The target is a defensin-like protein from Acorus calamus.

Target sequence: MEAKRAVMFMFLVIFVSWGTMKAEASPCVVESSVFKPPCLDSSSCKATCIKYDCAFDGGCGGGSDPQCFCYKRTC

Starting antibody Fv, numbered sequentially along each chain: VH: QVQLVQSGAEVKKPGSSVKVSCRASGGSLNNIYISWVRQAPGQGLEWMGGINVNRGRPHYAQKFQGRVTITADASTSTAYMELSSLRSEDTAVYYCARDQLTFDILRGSLHSAMAYWGQGTLVTVSS VL: AIRMTQSPSSVSASVGDRVTITCRASQSISSHLAWYQQKPGKAPKLLIYSASTLQSGVPSRFSGSGSGTDFTLTISSLQPEDFATYYCQQNLDVSDTFGPGTKVDIK

Computed backbone of the complex, before any changes:
């Protein structure tokens, strides 16, 4: 933490640390370029994302109209 | 027509390395996945790893992690498999295979299977 | 890692016989299973994908069934050209795994 912003940044860091710190490295989420809806099989979605969408993970989402979402380190 | 053509047979000494090539042609070549599968004499099929040729990201079987390096050249649609620190047990036919993707709309799933195979490359490791 | 087993390891049968080969996965793979035929000196040939879907150009005497952990390849009426070794393969995840194979010999 830098001394110039210690008070405000310390509140933000502490609050984020107590909250959902997982958000500090949030992945970029994009729809798979090859997996067409509906997505009802998260395992095949994950494998597709890794093999064909340069992602590290994937899964079906979107509630009533499920789609295959890929989780990438960067967009 | 989809084809995979592999480099020719090799005879190697223990401790050396071998690099086998696999050139894909036919069909759409802009997003292809190539796997490497070996078969020792009288033995079954063994998946070694794979790569998306266009993305350049390899994946490895745990057994071969650290000894195998899989690379690709998207401009020539060619995958490569290099196996280092060869032993006599590495004597095998090495195949490349290309995935075919099929969407199952009823299950909402995408299925892949190795629909296209190269002719195989015999690598013999002997003193 | 998902382990695959097959039974029997070999079978001898006559032309016209019904041959059944089983494949078992160590955990559920849903329908993410393929079957391959391999003849001596040749690359494997895809027969069945998605557990039960016949690959184009494969004779209709071949069929696949099963889901979860237990799968079956059936040859309804064995022909002389069906002398080969048959492999199942899970492709649920990126780390594909083959079964040990079943050798079918013609009596």
């Amino acid at each position: 933490m830098e001394a110039k912003r210690a008070v405000m940044f310390m509140f933000l860091v502490i609050f984020v640390s107590w909250g959902t710190m997982k958000a500090e490295a949030s992945p970029c989420v994009v729809e798979s370029s090859v997996f067409k809806p509906p997505c009802l099989d998260s395992s095949s979605c994950k494998a597709t994302c890794i093999k064909y969408d340069c992602a590290f993970d994937g899964g079906c989402g979107g509630g009533s109209d499920p789609q295959c979402f890929c989780y990438k380190r960067t967009c | 027509q989809v084809q995979l053509v592999q480099s020719g047979a090799e005879v190697k000494k223990p401790g050396s390395s071998v690099k086998v090539s696999c050139r894909a042609s036919g069909g759409s070549l802009n997003n292809i996945y190539i796997s490497w599968v070996r078969q020792a004499p009288g033995q079954g099929l063994e998946w070694m790893g794979g790569i998306n040729v266009n993305r350049g990201r390899p994946h490895y079987a745990q057994k071969f992690q650290g000894r195998v390096t899989i690379t690709a050249d998207a401009s020539t649609s060619t995958a490569y498999m290099e196996l280092s620190s060869l032993r006599s047990e590495d004597t095998a036919v090495y195949y490349c295979a290309r995935d075919q993707l099929t969407f199952d709309i009823l299950r909402g799933s995408l299925h892949s299977a190795m629909a296209y195979w190269g002719q195989g490359t015999l690598v013999t490791v002997s003193s | 890692a998902i382990r695959m087993t097959q039974s029997p390891s070999s079978v001898s049968a006559s032309v016209g016989d019904r041959v059944t080969i089983t494949c078992r996965a160590s955990q559920s793979i849903s329908s993410h299973l393929a079957w391959y035929q391999q003849k001596p000196g040749k690359a494997p040939k895809l027969l069945i994908y998605s557990a039960s879907t016949l690959q184009s150009g494969v004779p209709s005497r071949f069929s696949g069934s099963g889901s979860g952990t237990d799968f079956t390849l059936t040859i309804s009426s064995l022909q002389p050209e069906d002398f080969a070794t048959y492999y199942c393969q899970q492709n649920l995840d990126v780390s594909d795994t083959f079964g040990p194979g079943t050798k079918v010999d013609i009596k």

Every structure and binding outcome here comes from prediction, and none from measurement.

## Mutant 1

What VH L110V/S112D does to predicted binding is strengthen it, so this becomes our baseline. Both positions sit in CDR-H3. VH Ser112 only grazes target Lys51, whereas aspartate forms a salt bridge with it and hydrogen-bonds to target Tyr52. The smaller VH Val110 gives up target Thr48 but keeps Phe35 and a backbone hydrogen bond to Ser44. Charge pairing is a plausible reason, though the mutations arrive together.

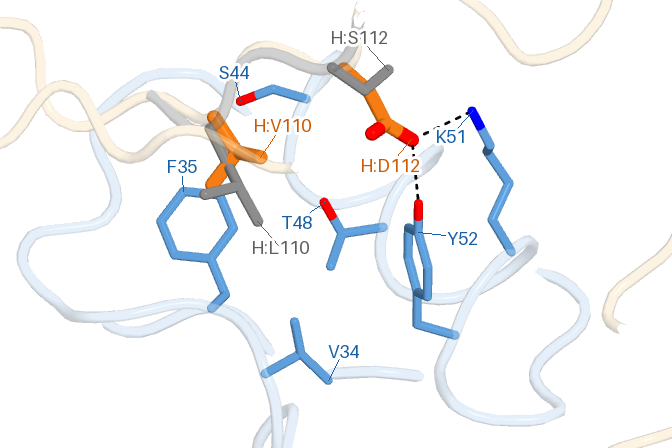
VH L110V/S112D near target Phe35, Ser44, Lys51 and Tyr52, with old side chains gray, new ones orange and target residues blue. The close-ups each come from a single predicted structure, whose polar contacts are dashed; a bond that most other predictions lack is treated as absent in the text.

## Mutant 2

In silico, VH H59F/G108L/V110P should sharply lower affinity for the target. In the baseline, VH His59 rests on target Ile50, and VH Gly108 hydrogen-bonds backbone to backbone with target Leu40 and Asp41. The mutant has no reliable pose. Proline lacks a backbone NH and may disturb the bond to target Ser44, but we can't single it out.

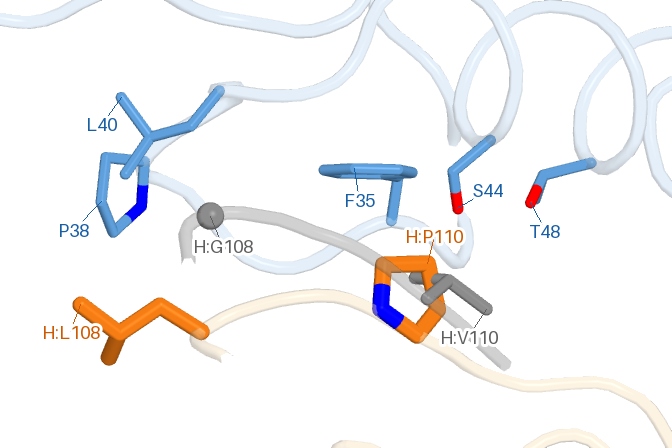
VH V110P/G108L near target Phe35, Leu40 and Ser44.

## Mutant 3

If VH N31V/G108K goes ahead, the baseline is predicted to be much the better binder. VH Asn31, in CDR-H1, lies against target Tyr52 and hydrogen-bonds to its backbone. Valine's side chain cannot make that bond, and lysine adds bulk where the two backbones meet. No dependable complex emerges.

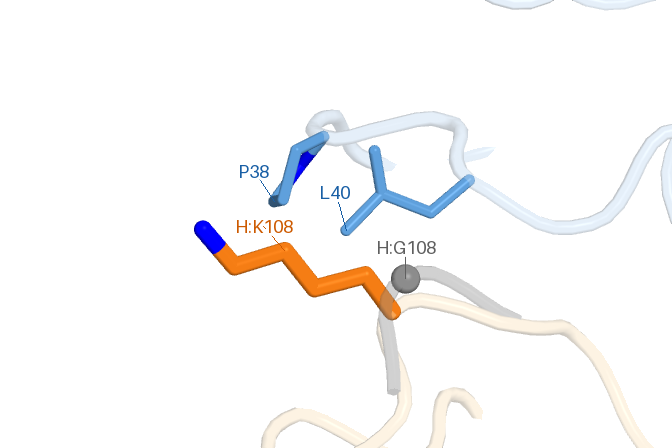
VH G108K, laid onto the baseline pose, near target Pro38 and Leu40.

## Mutant 4

The VH L101V/G108L/D112G mutant is expected to bind less tightly than the baseline. Here we have a pose to inspect. VH Val101 still touches target Tyr52, but VH Leu108 trades glycine's backbone bonds for packing on target Pro38. Target Lys51 loses its salt bridges to both VH Asp112 and VH Asp99. The new greasy contact apparently cannot repay these polar losses.

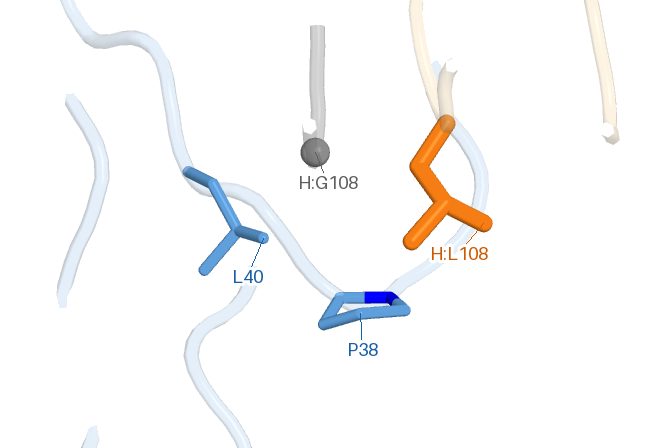
VH G108L near target Pro38 and Leu40.

## Mutant 5

What VH Y33D with VL H32F does to modelled binding is weaken it greatly, leaving the pose uncertain. Aspartate removes the VH Tyr33 ring that lies against target Lys51 and Tyr52. Phenylalanine cannot reproduce the hydrogen bond from VL His32 to target Asp41. Either loss could matter.

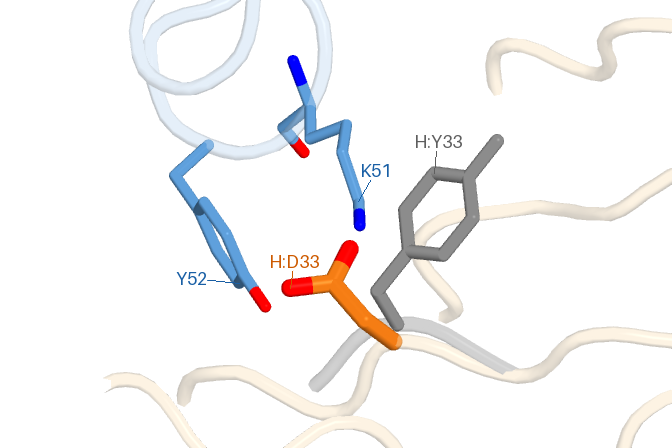
VH Y33D, laid onto the baseline pose, near target Lys51 and Tyr52.

## Mutant 6

In silico, VL H32Y should lower affinity. Notice that this CDR-L1 tyrosine hydrogen-bonds to both target Asp41 and Ser44, while histidine bonds only to Asp41. However, VL Leu92 loses touch with target Ser43. Perhaps the larger ring shifts the light chain, but the contacts don't fully explain the result.

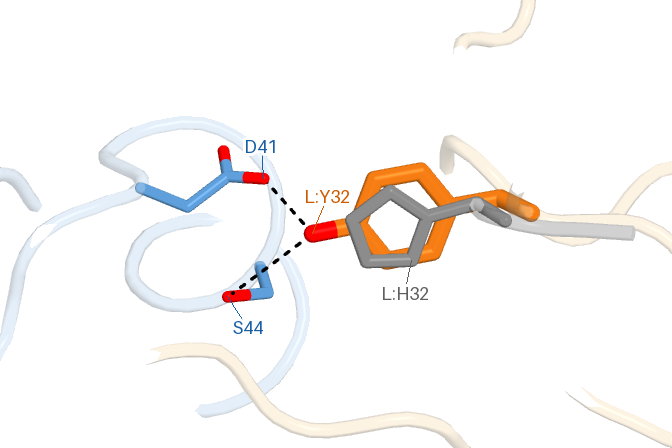
VL H32Y near target Asp41 and Ser44.

## Mutant 7

With VH R57N/G108Y, the baseline is predicted to stay far ahead. VH Arg57 reaches from CDR-H2 to the backbone of target Ala55. Asparagine may be too short for that, and tyrosine may crowd the glycine site. Without a trustworthy pose, both remain guesses.

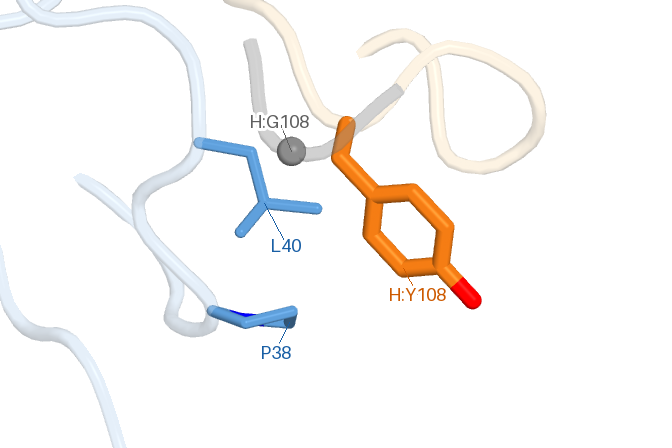
VH G108Y near target Pro38 and Leu40.

## Mutant 8

The mutant combining VH D99L/G108P with VL H32G is expected to bind far less tightly, and it finds no convincing placement. Leucine removes a charge partner for target Lys51. Proline constrains the backbone facing target Leu40 and Asp41, and glycine deletes the histidine ring that bonds to Asp41.

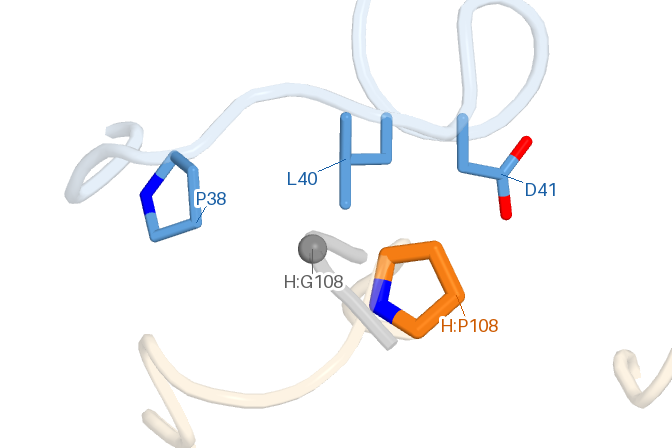
VH G108P, laid onto the baseline pose, near target Pro38, Leu40 and Asp41.

## Mutant 9

VH I105V/G108S with VL L92P greatly weakens predicted binding, and the pose is unresolved. VH Ile105 only brushes target Pro38, while VL Leu92 rests on target Ser43. Even serine might be awkward in place of glycine, but a proline in CDR-L3 is also a suspect.

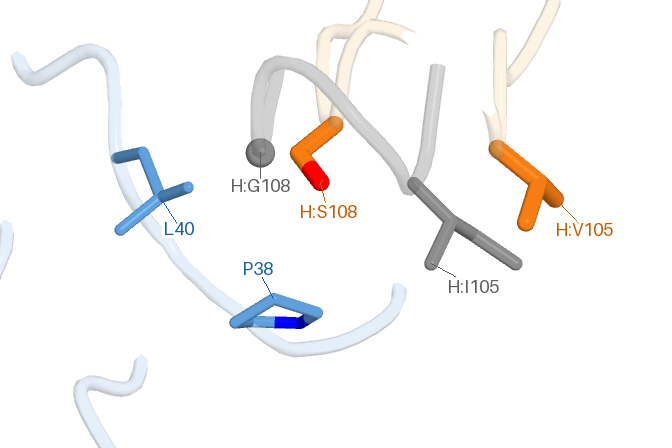
VH G108S/I105V near target Pro38 and Leu40.

## Mutant 10

In silico, VH R57L/G108Q should lower affinity steeply, with no credible complex. Leucine's side chain cannot hydrogen-bond to target Ala55, and glutamine lacks glycine's backbone freedom. Either could unsettle the fit.

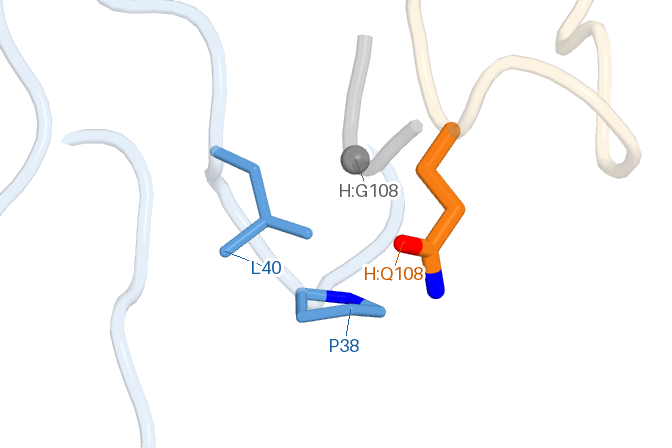
VH G108Q near target Pro38 and Leu40.

## Mutant 11

If VH N31F goes ahead, the baseline is modelled as much the stronger binder. This mutation alone is enough to leave the pose in doubt. Phenylalanine, like valine earlier, lacks the amide that bonds to the backbone of target Tyr52, suggesting that this position needs a polar side chain.

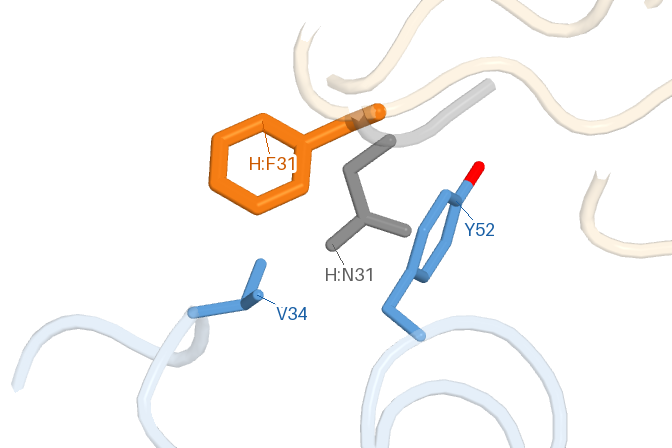
VH N31F near target Val34 and Tyr52.

## Mutant 12

The mutant combining VH R57K/D99H with VL D96E is expected to bind more tightly, and it becomes the baseline. VH His99 gives up the salt bridge to target Lys51, while VH Lys57 holds no stable contact. But VL Glu96, one carbon longer than the aspartate that made no lasting contact, now pairs with Lys51. Supplying that charge from CDR-L3 may give better geometry, though no mutant isolates it.

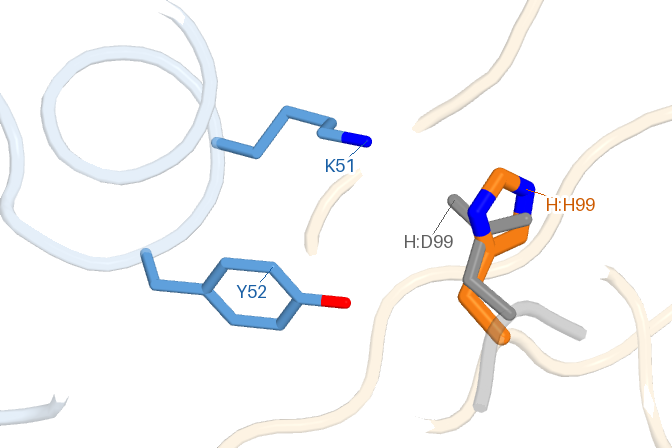
VH D99H near target Lys51 and Tyr52.

## Mutant 13

What VH V110L/D112S does to computed binding is weaken it severely. This reversal removes the aspartate's bonds to target Lys51 and Tyr52 and enlarges the side chain beside target Phe35. The starting design has a pose with these same residues, yet this mutant has no secure one. With VH Asp99 gone, VH Asp112 may matter more.

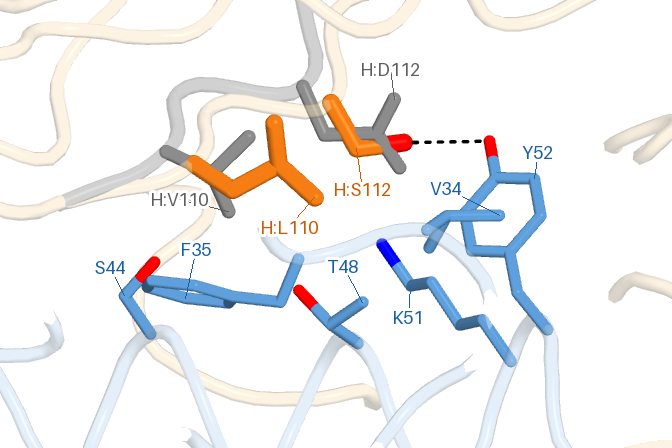
VH V110L/D112S near target Phe35, Ser44, Lys51 and Tyr52.

## Mutant 14

In silico, VH F103G/G108K/S109F should cut affinity drastically, and no reliable pose remains. Glycine removes the ring covering target Val34, Phe35 and Lys36. The other mutations put large side chains beside target Leu40 and Asp41, where small ones sit closely. We can't apportion the effect.

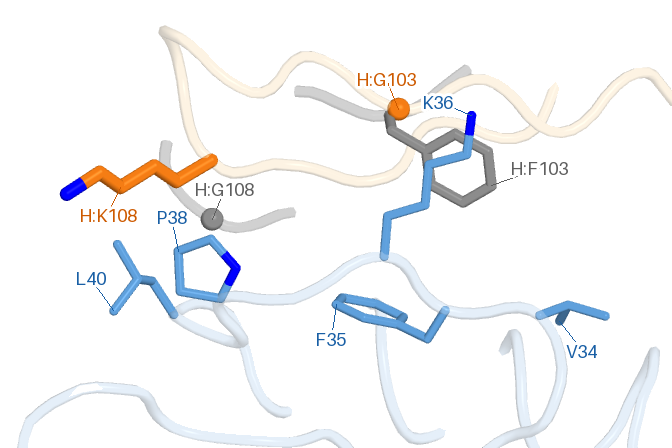
VH G108K/F103G near target Val34, Phe35, Lys36 and Leu40.

## Mutant 15

If VH I105L goes ahead, the baseline is predicted to be roughly matched, so we keep isoleucine. It skims target Pro38, and leucine likewise just skims Lys36, Pro37 and Pro38. Exchanging similar side chains at the rim seems to matter little.

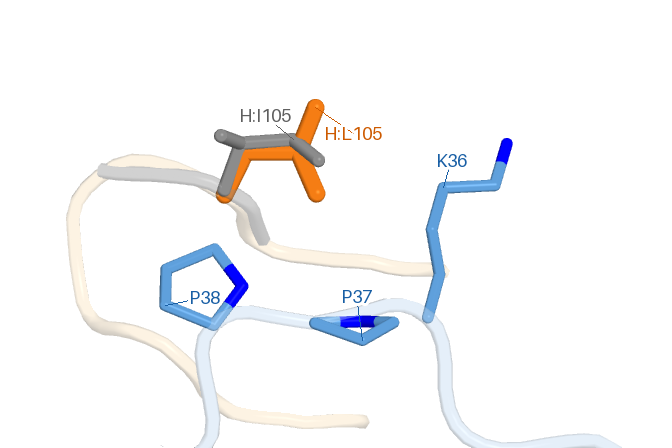
VH I105L near target Lys36, Pro37 and Pro38.

## Mutant 16

The VH R55Y mutant is expected to bind more tightly, and we carry it forward. Arginine hydrogen-bonds to the backbone of target Tyr52 and touches Cys54. Tyrosine loses that bond but lies across target Tyr52, Asp53 and Cys54, while VH Lys57 gains a hydrogen bond to the backbone of target Ala55. A broad ring probably suits this loop better than a flexible chain.

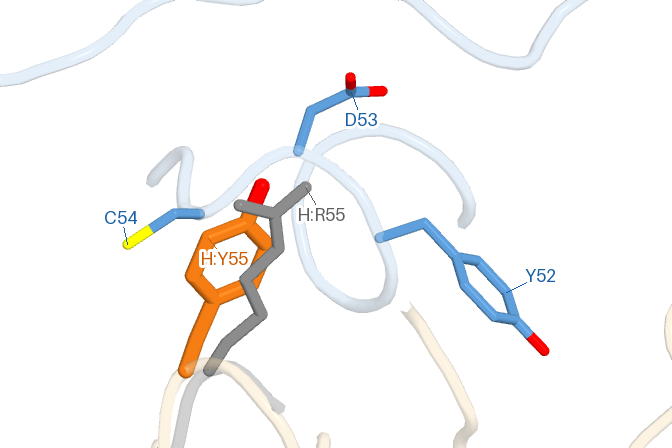
VH R55Y near target Tyr52, Asp53 and Cys54.

## Mutant 17

What VH F103Q does to predicted binding is leave it about as is, so phenylalanine stays. Glutamine gives up target Val34 and Phe35, but still touches Lys36 and adds a hydrogen bond to its backbone. The polar gain seems to offset the lost packing.

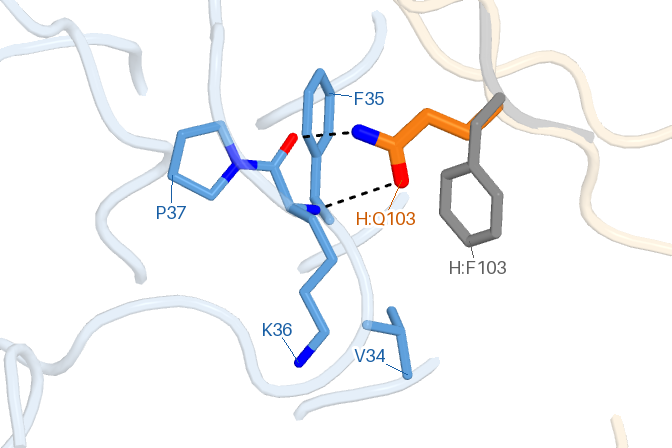
VH F103Q near target Val34, Phe35 and Lys36.

## What the predictions favor

Our best design is mutant 16, carrying VH R55Y/R57K/D99H/L110V/S112D and VL D96E. Its modelled interface is confident, and it is predicted to bind far better than the start.

Final sequence: VH: QVQLVQSGAEVKKPGSSVKVSCRASGGSLNNIYISWVRQAPGQGLEWMGGINVNYGKPHYAQKFQGRVTITADASTSTAYMELSSLRSEDTAVYYCARHQLTFDILRGSVHDAMAYWGQGTLVTVSS VL: AIRMTQSPSSVSASVGDRVTITCRASQSISSHLAWYQQKPGKAPKLLIYSASTLQSGVPSRFSGSGSGTDFTLTISSLQPEDFATYYCQQNLDVSETFGPGTKVDIK

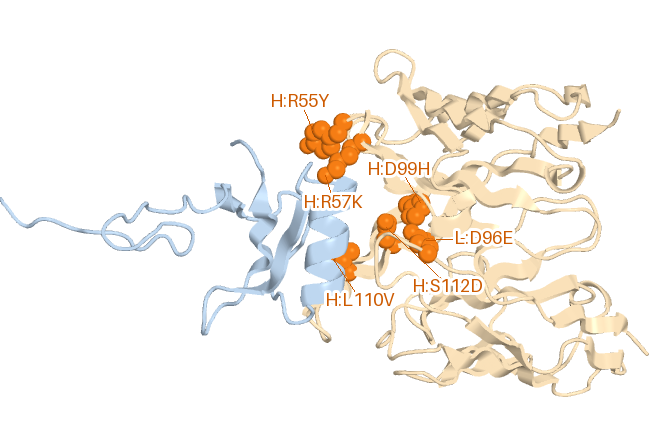
The final complex, with the target pale blue, the binder pale orange and side chains that differ from the start as orange spheres.

The predictions favor surrounding target Lys51 and Tyr52, with acids at VH 112 and VL 96, a polar asparagine at VH 31, and tyrosines at VH 33 and 55. Toward target Asp41 and Ser44, they favor histidine at VL 32 and a compact CDR-H3 stretch of Gly108, Ser109 and Val110 that keeps its backbone hydrogen bonds. There is some latitude at VH 103, which accepts phenylalanine or glutamine, and at VH 105, which accepts isoleucine or leucine.

They argue against hydrophobic side chains at VH 31, tyrosine at VL 32, and stripping away the charge partners of target Lys51. Replacing VH Gly108 also looks risky: every mutant that does so is predicted to bind worse, although each carries other mutations too.